Client: A tryptophan on one strand of my target, the ribosomal silencing factor RsfS from Pseudomonadota, offers a broad aromatic face beside several glutamates. I have a nanobody for that site.

The target: MDSKEFKQFVIDKMEDLKARDIVDIDVSEKSTVTDNMLICSGNSKRHVVSIAQNVVYETKQAGHAPLSVEGQQEGEWVLVDLGEIVVHVMQDDTRDFYQLEKLWS

The starting nanobody: EVQLVESGGGVVQPGGSLRLSCAASGSSISGAAMAWYRQAPGKQRELVALITHLRLTVSADSVKGRFTISRVNAKDTVYLQMNSLRPEDTALYYCYMKTRPGGEIYEYWGQGTLVTVSS

The predicted pose of the binder on its target:
């Protein structure tokens, strides 16, 4: 699966669990490892964790097991590191407060 | 008045280590987002690492595996452990605090501590 196909696969798995407001940020000029940062919102702690767990499960089944997963216990912000893609699943309030898109701009 | 005071900067050889500290006064850090930024001469300020009030951390790719941000809320202090330092890590390092105690956002910056990595 090439990088473009893999990115769409990950987006599809986020959408399968009804992740909201998915944003794709190209960070390839700022990173030699990661090409894209995917950010989305969940409605609750449980929803955030479910979206993240689906991404973890489906990427593992596709032979692209995540390098790490952080934040699952708290469920406010779960980070799934897939290497070339990093996925951030966040509740709305947390996403608004941190403005993750601006942190690296 | 909230103040952030950085310390621990200095001159170190490539491959060396330093630990930066940021002491906050005038406010507790326990509900705040804390971060380290750096600015090298002639470059834009960039995020190095951020730690949430729940201790989730995010780091720039250029420092992943080498730098670790941490916090001790009881001391109102944030740390940056820097290992395997490289000349390109040479910069002025700033502590940053973001908080919203009543829903309104407040941001605070320290004055910075200089890190020089040279042989």

Consultant: Nothing here has been assayed, so all structures and effects on binding are model predictions. Numbering is sequential along each chain, with no antibody scheme. Mutations are always in the binder, and the best design so far is the parent sequence.

Client: The first trial is K98I/R100M in CDR3. Both original residues touch target F97, and K98 hydrogen-bonds to its backbone.

Consultant: The pair is far inferior by the score, with no reliable pose. Losing that bond or the positive charges may matter.

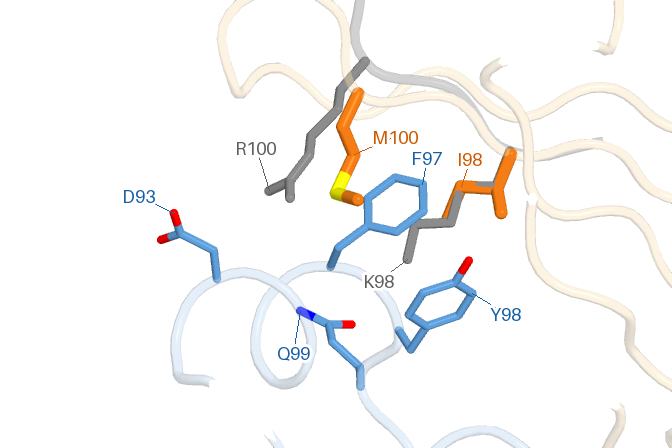
K98I/R100M overlaid on the parent pose near target D93 and F97, with old side chains gray, new ones orange and target residues blue. Here and below, any dashes link polar atoms that lie close in one sampled model; some don't hold up in repeat predictions, and the text doesn't count them.

Client: What about T52V/T99N? In CDR2, T52 meets target W77 and Y98; in CDR3, T99 grazes F97.

Consultant: By the score it is inferior, and its placement is uncertain. Valine removes a hydroxyl, but either mutation could be responsible.

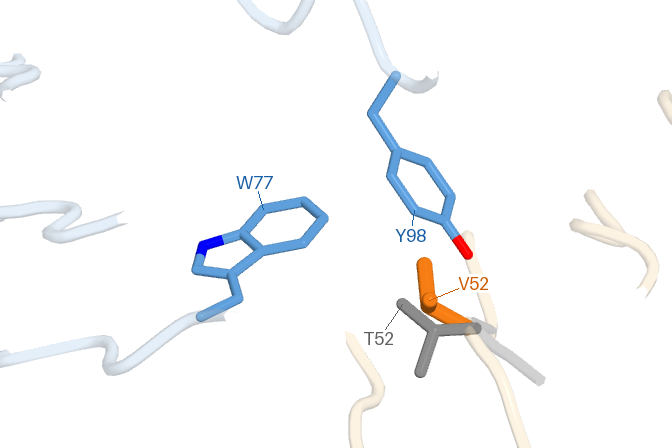
T52V overlaid on the parent pose beside target W77 and Y98.

Client: And V58I, where CDR2 rests against target W77 and W104?

Consultant: That is superior by the score and becomes the parent sequence. I58 keeps both tryptophans, and its extra carbon probably fills the space better. Binder A60 now reaches W104, and the backbone of binder H53 hydrogen-bonds to target Y98.

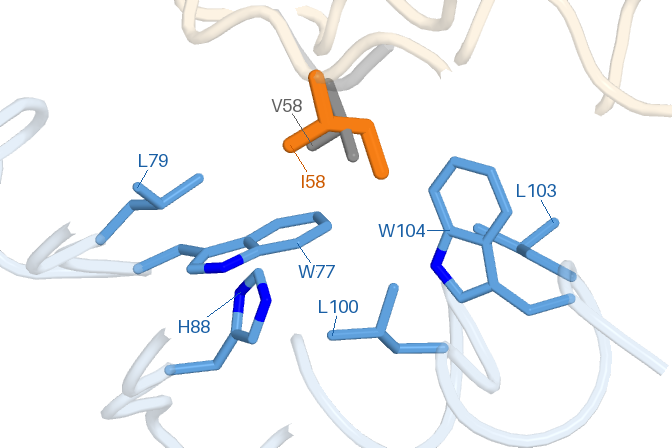
V58I with target W77, L103 and W104.

Client: L50 in CDR2 contacts target Y98 and L103. How does L50N fare?

Consultant: It comes out far inferior, without a dependable pose. A polar amide likely suits this greasy patch poorly.

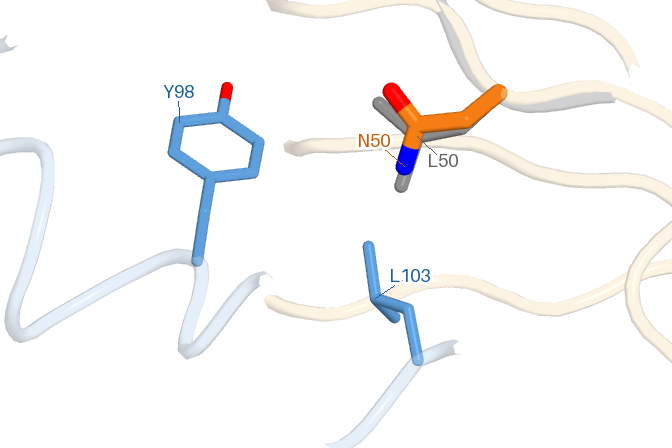
L50N overlaid on the parent pose by target Y98 and L103.

Client: And L50K, against the same two residues?

Consultant: Far inferior too, and the model cannot settle on a complex. Burying a charge there would presumably be costly.

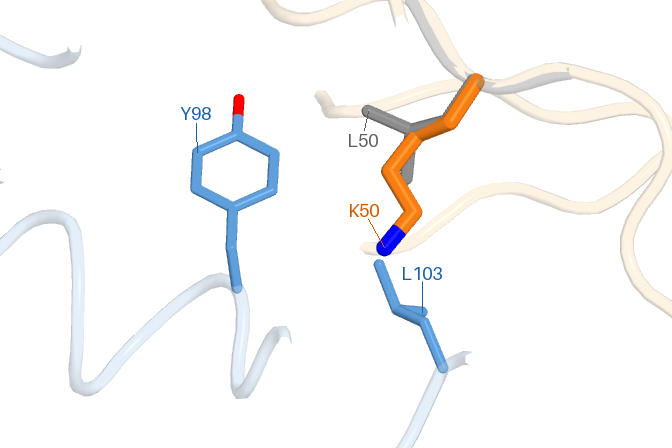
L50K overlaid on the parent pose by target Y98 and L103.

Client: Take L56I/R100L. In CDR2, L56 touches target E70 and W77. R100 lies on F97 and, in this parent, forms a salt bridge with target D93.

Consultant: The score rates it far inferior, and the pose is doubtful. Leucine cannot make that bridge, though L56I may contribute.

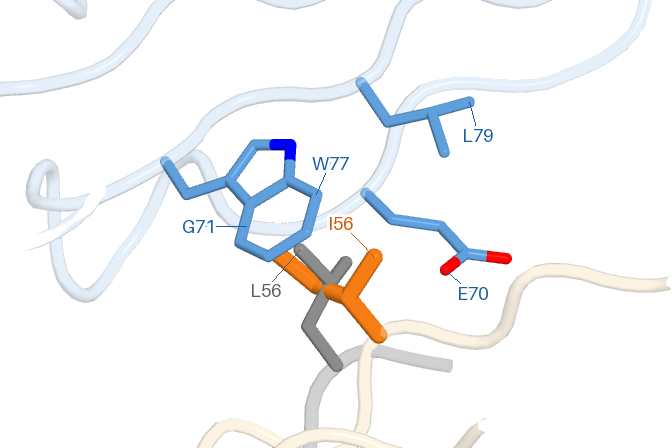
L56I near target E70, W77 and L79.

Client: What of T52L/K98I, changing the contact with target W77 and Y98 and the bond to F97's backbone?

Consultant: It is far inferior, with no trustworthy geometry. Leucine may crowd the rings, and isoleucine's side chain cannot hydrogen-bond; the effects are inseparable here.

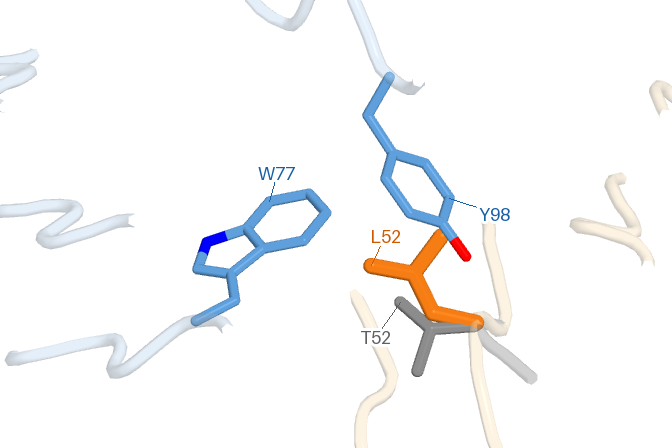
T52L overlaid on the parent pose beside target W77 and Y98.

Client: Consider A33V/S59T. A33 in CDR1 sits against target F97 and Y98, while S59 in CDR2 just brushes W104.

Consultant: This variant is far inferior by the score and docks unconvincingly. Position 33 may lack room for valine, but neither mutation appears alone.

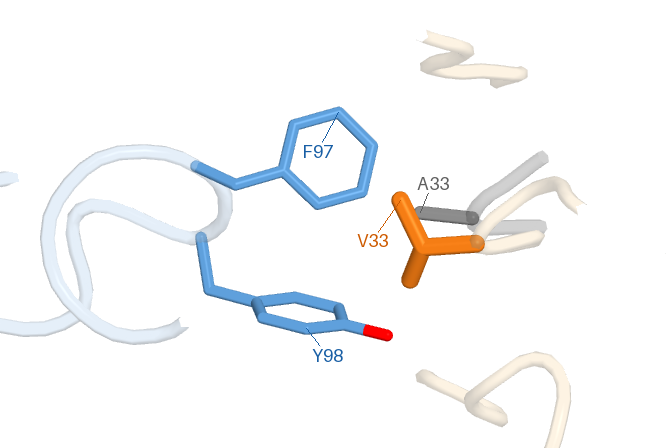
A33V facing target F97 and Y98.

Client: How about L54F/L56I in CDR2? L54 touches target E74 and E76, and L56 touches E70 and W77.

Consultant: The score is about level, so the parent stays. F54 meets target E76, W77 and T94, I56 meets G71 and W77, and binder A60 loses W104. Gains and losses may cancel. I56 looks tolerable here, casting suspicion on R100L earlier.

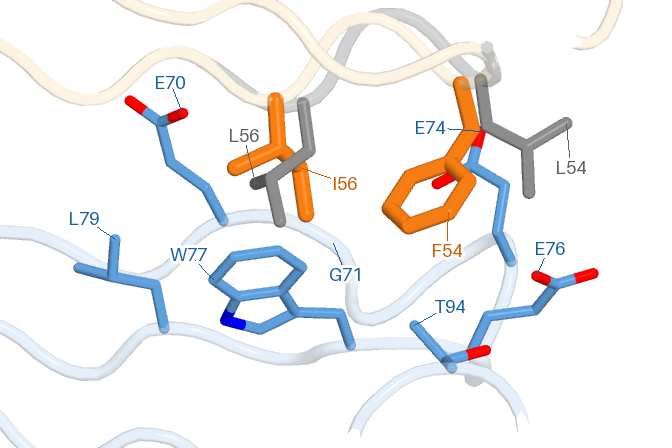
L54F/L56I among target G71, E74, E76, W77 and T94.

Client: And R100Y alone, replacing the arginine that engages target D93 and F97?

Consultant: Far inferior, with no credible pose. An aromatic ring apparently cannot substitute for arginine's charge and reach toward D93.

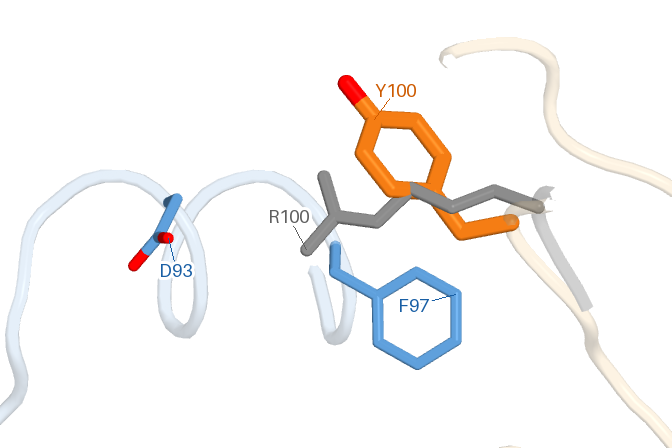
R100Y near target D93 and F97.

Client: What does L50M do at the contact with target Y98 and L103?

Consultant: It is inferior by the score, though less so than asparagine or lysine. M50 keeps both contacts and adds W77, so contacts alone don't explain the drop. The patch seems to prefer a hydrophobe with leucine's branched shape.

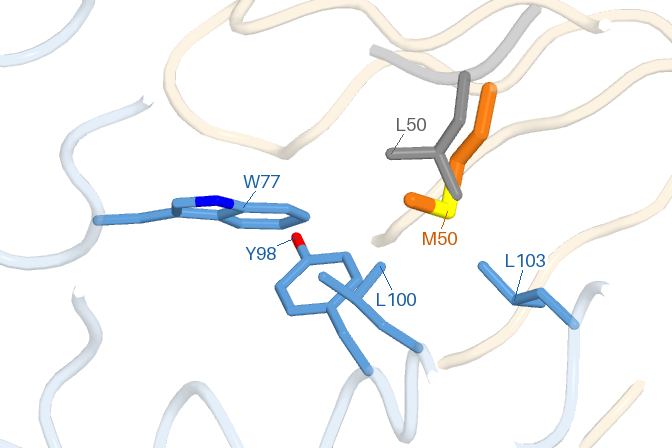
M50 of the L50M variant among target W77, Y98 and L103.

Client: Suppose L56I/R100Y, altering contacts with target E70 and W77, and with D93 and F97.

Consultant: The combination is far inferior and its binding mode unresolved. R100Y fares similarly alone, so it is probably sufficient cause.

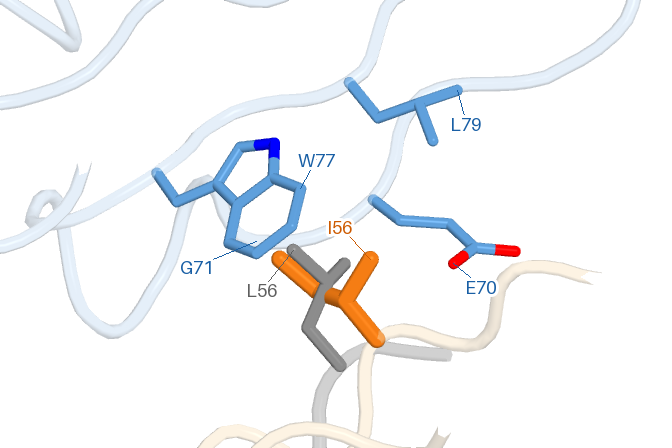
L56I beside target E70, G71 and W77.

Client: And L54Y, where leucine meets target E74 and E76?

Consultant: The score is essentially unchanged, and the parent remains. Y54 touches the same glutamates. This position seems to accept a ring without profiting from it.

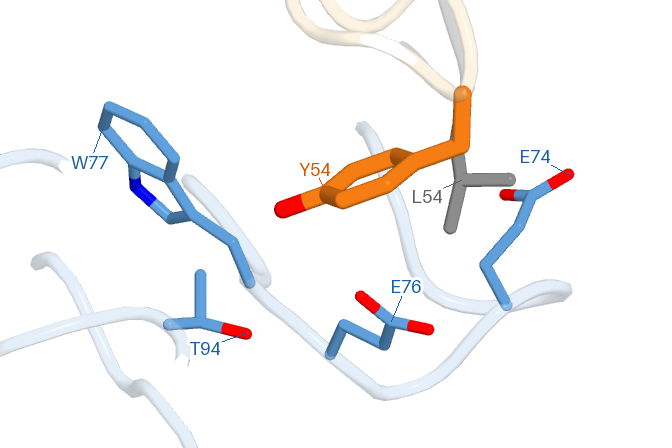
L54Y beside target E74 and E76.

Client: What about T57N/I58N? In CDR2, T57 skims target E70 and L79, and I58 contacts W77 and W104.

Consultant: By the score that is far inferior, and no pose is convincing. An amide against two tryptophans is the likelier problem, although T57N could share the blame.

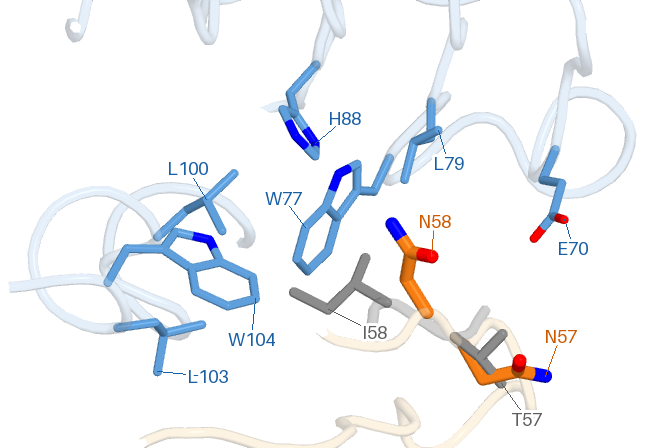
T57N/I58N overlaid on the parent pose near target E70, W77, L79 and W104.

Client: Take T52S/L54K. T52 touches target W77 and Y98, and L54 touches E74 and E76.

Consultant: It is far superior by the score and becomes the parent sequence. S52 keeps both rings, and K54 lies against E74. Binder L50 gains target W77, and binder L56 gains L79. Serine may let the loop sit closer while lysine complements the acidic surface, but neither can be credited separately.

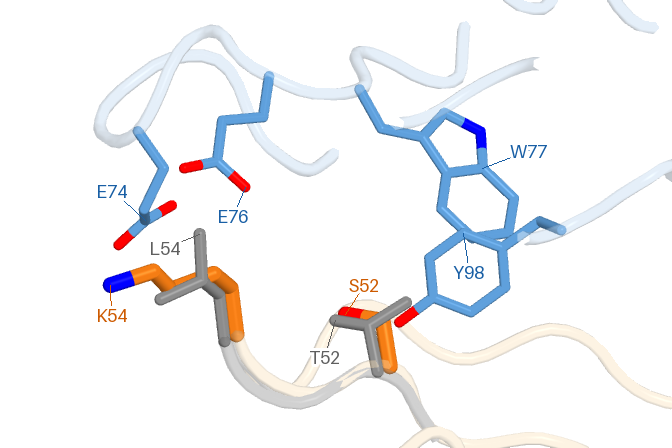
T52S/L54K with target E74, E76, W77 and Y98.

Client: How does T99N do alone, given threonine's faint contact with target F97?

Consultant: It roughly ties with the parent, which is kept. N99 is just as peripheral. That points toward T52V in the earlier pair, though the parent differed.

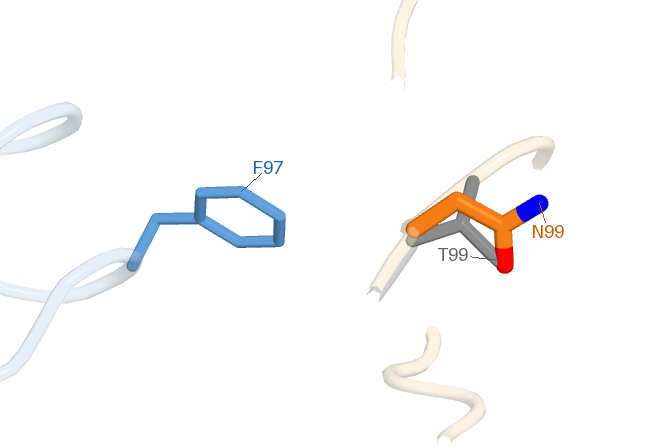
T99N near target F97.

Client: And R100Y/I105M in CDR3? Both originals touch target F97, and R100 has a salt bridge to D93 and a hydrogen bond to its backbone.

Consultant: The result is far inferior. Both replacements still touch F97, and binder D61 gains hydrogen bonds to target T34, but the links to D93 vanish. That loss probably dominates, as it fits every R100 replacement.

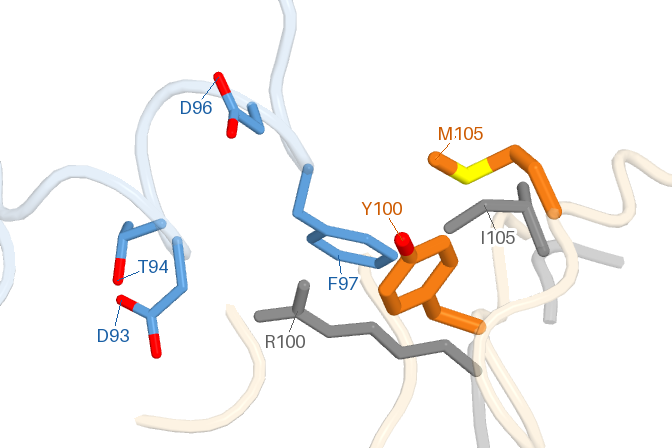
R100Y/I105M beside target D93 and F97.

Client: What about H53D/L56V in CDR2? H53 hydrogen-bonds to target E76 and Y98 and leans on Y98. L56 touches E70, W77 and L79.

Consultant: This is superior by the score and is carried forward. D53 loses those bonds and sits near the like-charged E76, which hardly explains a gain. However, binder K54 now forms a salt bridge with E76. V56 keeps W77 and L79, perhaps freeing E70 for its new hydrogen bond with binder T57. Either mutation could drive the improvement.

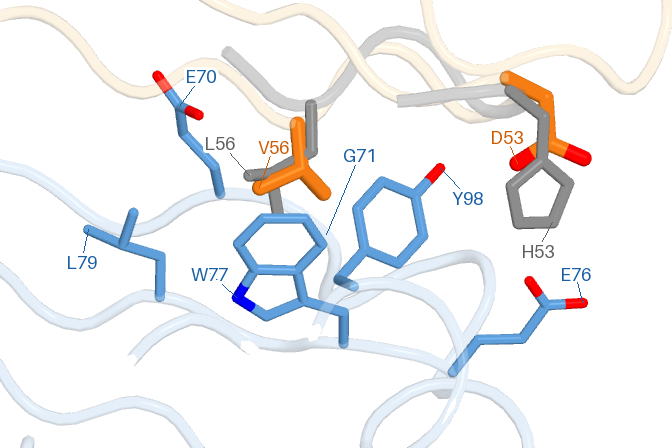
H53D/L56V among target E70, E76, W77, L79 and Y98.

Client: Which design is best overall?

Consultant: That one, carrying T52S/H53D/L54K/L56V/V58I. It is far superior to the start by the score, and its predicted interface is confident.

Its sequence: EVQLVESGGGVVQPGGSLRLSCAASGSSISGAAMAWYRQAPGKQRELVALISDKRVTISADSVKGRFTISRVNAKDTVYLQMNSLRPEDTALYYCYMKTRPGGEIYEYWGQGTLVTVSS

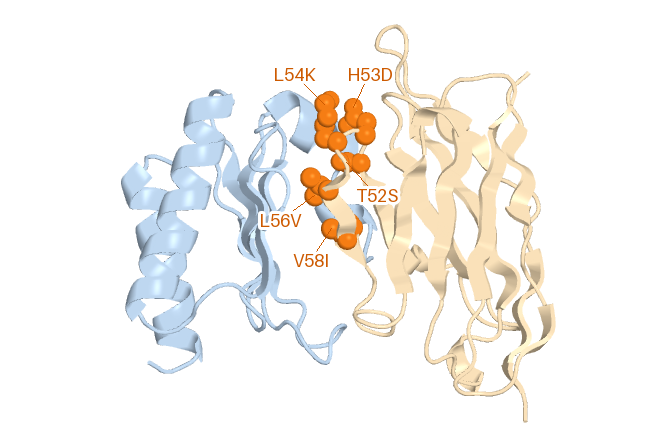
The final complex, with the target pale blue, the binder pale orange and side chains that differ from the start as orange spheres.

Client: So what does this target want from a binder?

Consultant: The predictions favor well-fitted hydrophobes on the target's W77, Y98, L103 and W104: leucine at binder position 50 and isoleucine at 58, supported by framework L47 and A60. They also favor small residues against the aromatic rings, A33 and S52, although that evidence comes from paired mutations.

Around this core, the favored design has binder K54 by target E74 and E76, with binder V56 on W77 and L79 and T57 bonding to E70. In CDR3, keep R100 for target D93, and probably K98 for the backbone of F97.

The predictions argue against polar or charged residues at 50, probably against polarity at 58 and bulk at 33 or 52, and against replacing R100. Aromatics at 54 and asparagine at 99 bring no evident gain, and D53 is best regarded as part of a favorable pair, with its own value unknown.